# Mutating a nanobody against a gammaproteobacterial beta family protein

The target is a beta family protein from Gammaproteobacteria, possibly a single domain of it: MSQHQYYPQLKWKPAEYESLMLLDQTTLSGFTPIITIPDIDWDYENECYKKSLSSYLSDFGINLAASWKANRPVLLDVKYLDKHGSSRHHPLDMCIQDARVNGKEIIPVVSPAYSQTIYMLFNAT

The starting binder is a nanobody, numbered sequentially along its chain: DVQLQESGGGLVQAGGSLRLSCAASGSVLDFYSMGWWRQAPGKEREFVARIYDTGKIDLADSVKGRFTISIDSAENTLALQMNRLKPEDTAVYYCFAIDSNLYWGQGTQVTVSS

All structures and binding effects described here are predicted by computer, not measured in a laboratory.

## Design 1: L102I

The starting nanobody is the first running best. Its L102, in CDR3, rests against the target's helical residues Q97 and V101. The L102I variant is predicted to bind far more loosely and is dropped. It has no reliable modelled pose. Isoleucine is as hydrophobic as leucine but branches nearer the backbone, so shape probably matters here.

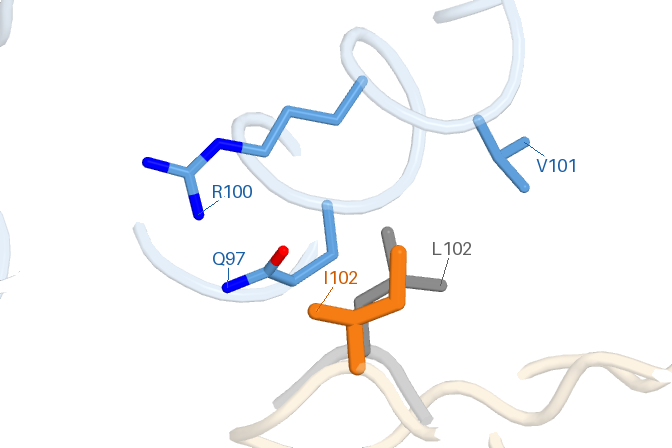
L102I overlaid on the earlier pose, with the old side chain gray, the new one orange and target Q97, R100 and V101 blue. Dashes in these pictures mark polar contacts in a single prediction; the text follows the consensus of the predictions, so the two can differ.

## Design 2: N101Y

The binder's N101, in CDR3, only grazes target Q97. With N101Y in place, the binder is predicted to underperform the running best by a wide margin, so asparagine stays. The pose is uncertain, and so slight an original contact does not explain the loss.

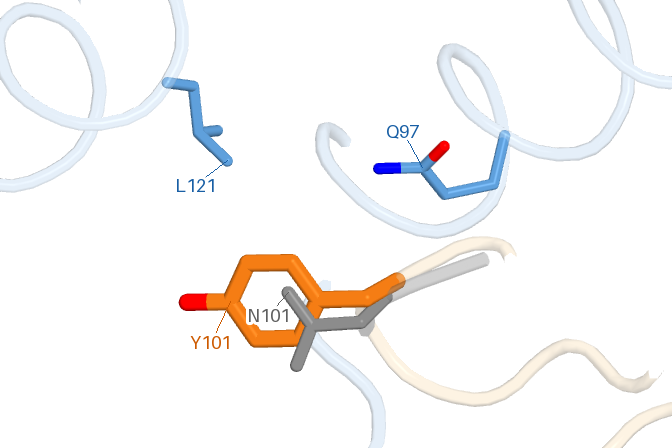
N101Y overlaid on the earlier pose, with target Q97 and L121.

## Design 3: Y32S and S100R

The binder's Y32, in CDR1, lies against target S54 and M94 and hydrogen-bonds to the backbone of L57 and S58. Its S100, in CDR3, hydrogen-bonds to target D93 and the backbone of R88 and H90. The pair sharply reduces predicted binding and is discarded. No dependable pose emerges. Losing the ring or placing a positive charge near target R88 could each be responsible.

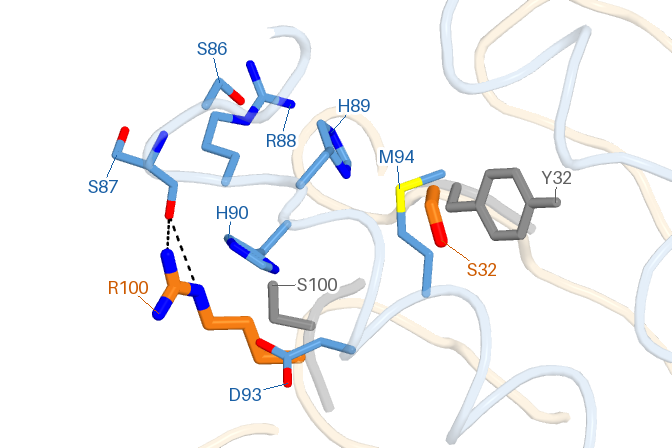
S100R and Y32S, with target R88, H89, H90, D93 and M94.

## Design 4: D53Q and S100E

The binder's D53, in CDR2, hydrogen-bonds to target S54, while its S100 engages the target's R88 loop and D93. Against the running best, this variant loses heavily on predicted affinity and is set aside. Its placement is unresolved. Glutamine may overshoot target S54, or glutamate may repel target D93.

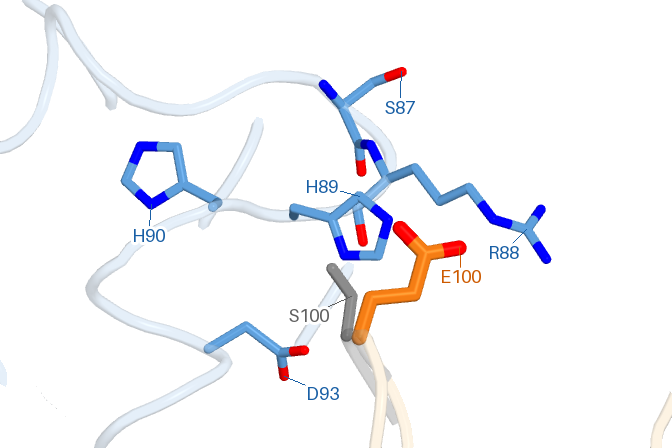
S100E, with target S87, R88, H89, H90 and D93.

## Design 5: F96L and S100R

The binder's F96, at the base of CDR3, touches target V101, and its S100 bonds to the R88 loop. The variant is expected to bind much more loosely than the running best, which stands. The complex cannot be modelled with confidence. S100R is shared with design 3, making it a suspect, but neither design isolates it.

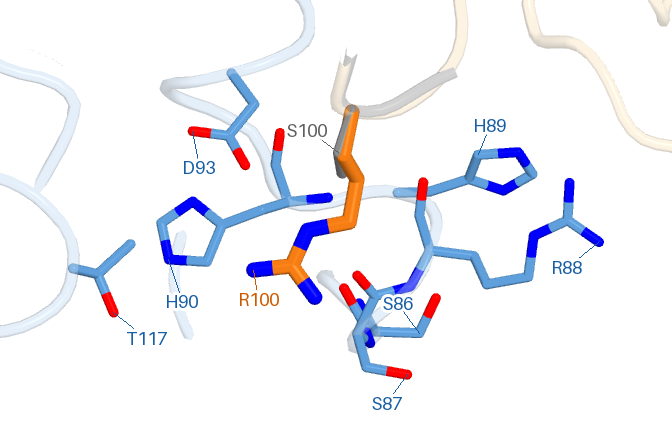
S100R overlaid on the earlier pose, with target R88, H89, H90 and D93.

## Design 6: R50G and F96L

The binder's R50, in CDR2, forms a salt bridge with target D98, and its F96 contacts target V101. With both mutations, the binder falls far below the running best in predicted binding and is dropped. No convincing pose is found. Glycine cannot form the bridge and leucine offers less surface, but their effects cannot be separated.

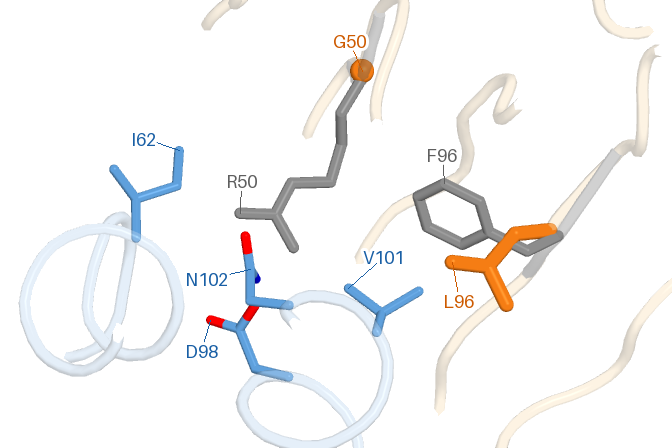
R50G and F96L overlaid on the earlier pose, with target I62, D98, V101 and N102.

## Design 7: F96H

Here only the binder's F96, which meets target V101, changes. F96H greatly reduces predicted binding, so phenylalanine stays. The pose is unreliable, but histidine's smaller, more polar ring is plausibly a poor partner for valine.

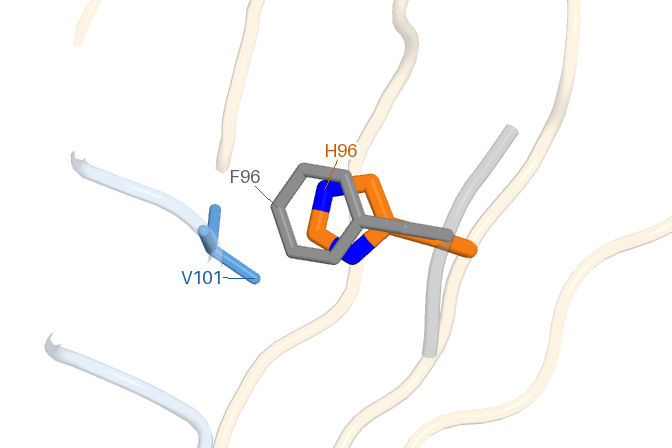
F96H, with target V101.

## Design 8: D30S and D58N

The binder's D30, in CDR1, touches target R88 and makes a backbone hydrogen bond to H89. Its D58, in CDR2, touches target I62 and sits near the like-charged D59. The variant roughly ties the running best on predicted affinity and is not adopted.

Binder N58 keeps the I62 contact and now hydrogen-bonds to target D59, while binder S30 keeps the H89 bond but leaves R88. The binder also loses its S100 bond to target D93 and its W104 contact with target V101. Gains and losses may cancel.

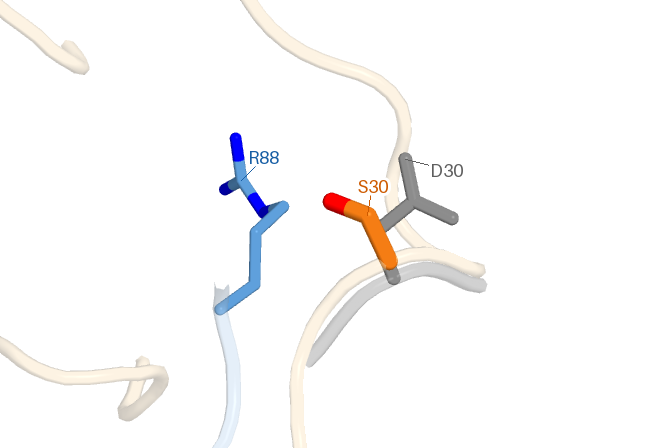
D30S, with target R88.

## Design 9: L102T

The binder's L102 covers target Q97 and V101. The L102T variant is predicted to be far looser than the running best and is discarded. Its pose is not established. Threonine shares isoleucine's early branch and is shorter and more polar, again suggesting that leucine's shape suits this helix.

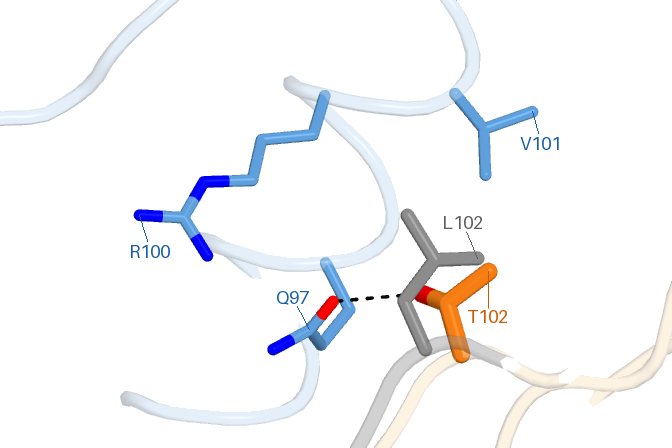
L102T, with target Q97, R100 and V101.

## Design 10: T54R and L102I

The binder's T54, in CDR2, sits against target S54 and S55, and its L102 against target Q97 and V101. With these mutations, the binder is predicted to underperform the running best and is dropped. L102I alone could account for this, and without a trustworthy pose arginine's role remains unclear.

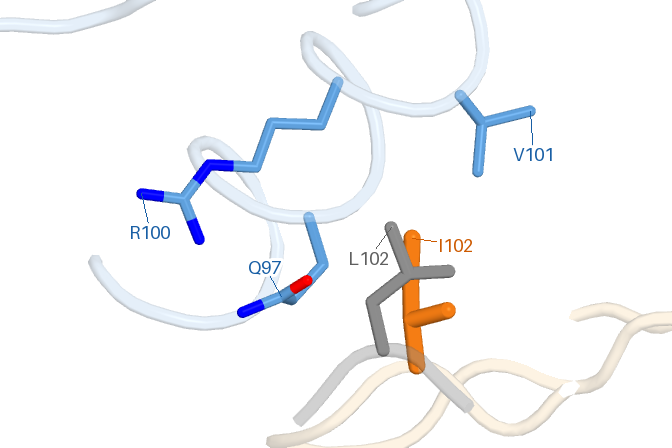
L102I, with target Q97, R100 and V101.

## Design 11: Y32F and D58E

The binder's Y32 contacts target S54 and M94 and bonds to the nearby backbone, while its D58 lies beside target D59 and I62. The pair leaves predicted binding about as it was, and the running best is unchanged.

Binder F32 gives up the hydrogen bonds but touches target S54, L57, S58, M94 and D98, suggesting that the ring matters more than the hydroxyl. Binder E58 keeps the I62 contact and the charge conflict. Elsewhere, binder W37, S100 and W104 lose links to target N102, D93 and V101, respectively.

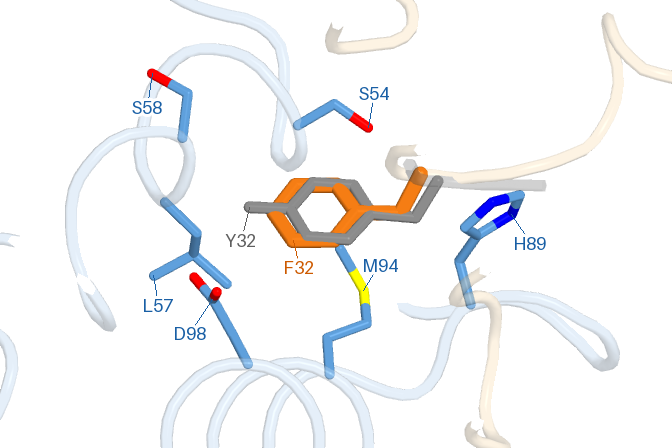
Y32F, with target S54, L57, S58, M94 and D98.

## Design 12: S100G

The binder's S100 bonds to target D93 and the backbone of R88 and H90. Against the running best, S100G loses on predicted affinity and is not kept. The pose is uncertain. Designs 8 and 11 lose the D93 bond at no evident cost, so a more flexible loop or lost side-chain contact surface may be the better explanation.

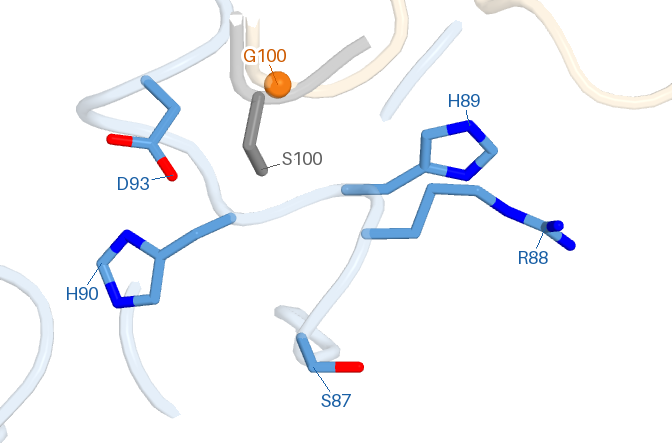
S100G, with target S87, R88, H89, H90 and D93.

## Design 13: F31L and L102F

The binder's F31, in CDR1, just brushes target H89, and its L102 lies on target Q97 and V101. The variant is expected to bind far more loosely and is dropped. It yields no credible pose. Phenylalanine may fit leucine's site poorly, although F31L could also disturb CDR1.

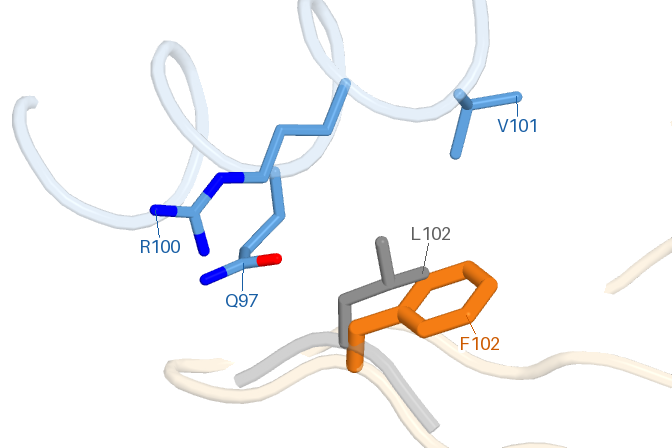
L102F, with target Q97, R100 and V101.

## Design 14: D30S and Y52H

The binder's D30 contacts target R88 and H89. Its Y52, in CDR2, leans on target S58 and hydrogen-bonds to the backbone of D59. With both mutations, the binder about matches the running best in predicted binding and does not replace it.

Binder S30 now only skims its two partners. Binder H52 keeps the S58 contact without the hydrogen bond, and binder S100 loses its bond to target D93. These polar links appear dispensable.

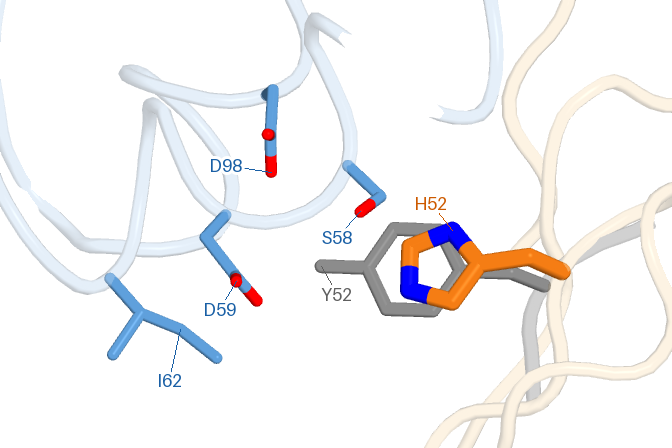
Y52H, with target S58, D59, I62 and D98.

## Design 15: D99F

The binder's D99, in CDR3, forms a salt bridge with target R88. D99F greatly boosts predicted binding, and this design becomes the running best.

The new ring lies against target R88 and H89. Arginine's flat charged group and aliphatic stem both suit aromatic partners, and such contact may be worth more than a salt bridge that competes with water.

Neighbouring contacts shift too. Binder L102 gains a backbone hydrogen bond to target Q97 and contact with target R100. Binder I98 trades target V101 for D98, and binder S100 loses its bonds to target R88.

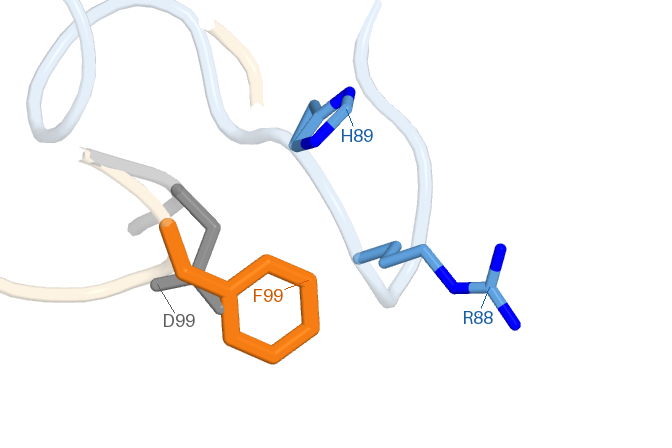
D99F, with target R88 and H89.

## Design 16: Y32L and I98S

In the D99F design, binder Y32 touches target S54 and M94 and bonds to the L57 backbone. Binder I98, in CDR3, rests on target Q97 and D98. Against the running best, the variant loses badly on predicted affinity and is discarded. No pose is well supported. Both mutations shrink side chains facing the target's helices, so either may leave a gap.

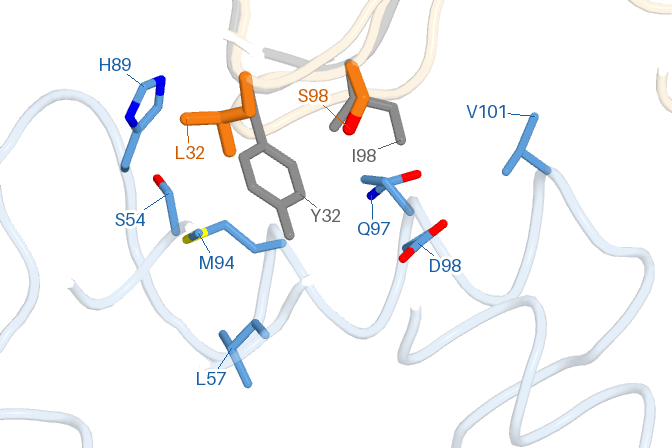
Y32L and I98S overlaid on the earlier pose, with target S54, L57, M94, Q97 and D98.

## Design 17: F96Y and S100H

With D99F retained, binder F96 contacts target V101, while binder S100 makes only faint contact with target D93 and Q97. The variant is predicted to bind more tightly and becomes the running best.

Binder Y96 preserves the V101 contact. Binder H100 hydrogen-bonds to the backbone of target S87 and nestles against R88 and H90. The binder loses its R50 salt bridge to target D98 and its F99 contact with target H89. A renewed grip on the target loop may explain the gain, but neither mutation is tested alone.

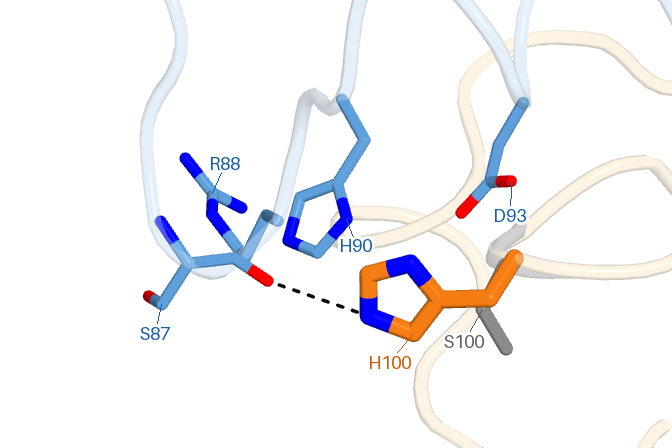
S100H, with target S87, R88, H90 and D93.

## What the target wants from a binder

The best design carries F96Y, D99F and S100H. It has a confidently modelled interface and is predicted to bind far better than the start: DVQLQESGGGLVQAGGSLRLSCAASGSVLDFYSMGWWRQAPGKEREFVARIYDTGKIDLADSVKGRFTISIDSAENTLALQMNRLKPEDTAVYYCYAIFHNLYWGQGTQVTVSS

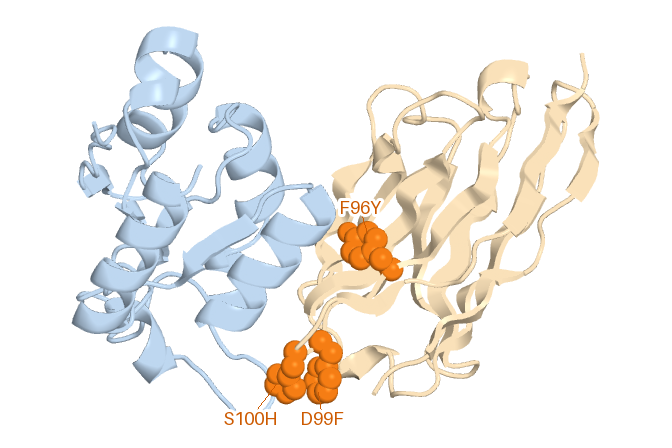
The final complex, with the target pale blue, the binder pale orange and the mutated side chains as orange spheres.

At the target loop from S87 to H90, the predictions favor rings: phenylalanine at binder position 99, the clearest single gain, and histidine at 100, supported only alongside F96Y. In the final model, binder D30 supplies a salt bridge to target R88.

Along the target helix bearing Q97 and V101, they favor hydrophobic cover: leucine at binder position 102 and phenylalanine or tyrosine at 96, with binder I98, W37 and W104 completing the surface. Near target S54 and M94, an aromatic ring at binder position 32 appears preferable. The polar contacts of binder positions 30, 52 and 58 seem more forgiving.

The predictions argue against isoleucine or threonine at binder position 102, histidine at 96, tyrosine at 101 and glycine at 100. Charged residues at 100, leucine at 96, phenylalanine at 102 and smaller side chains at 32 or 98 also look risky, though each is tested only alongside another mutation.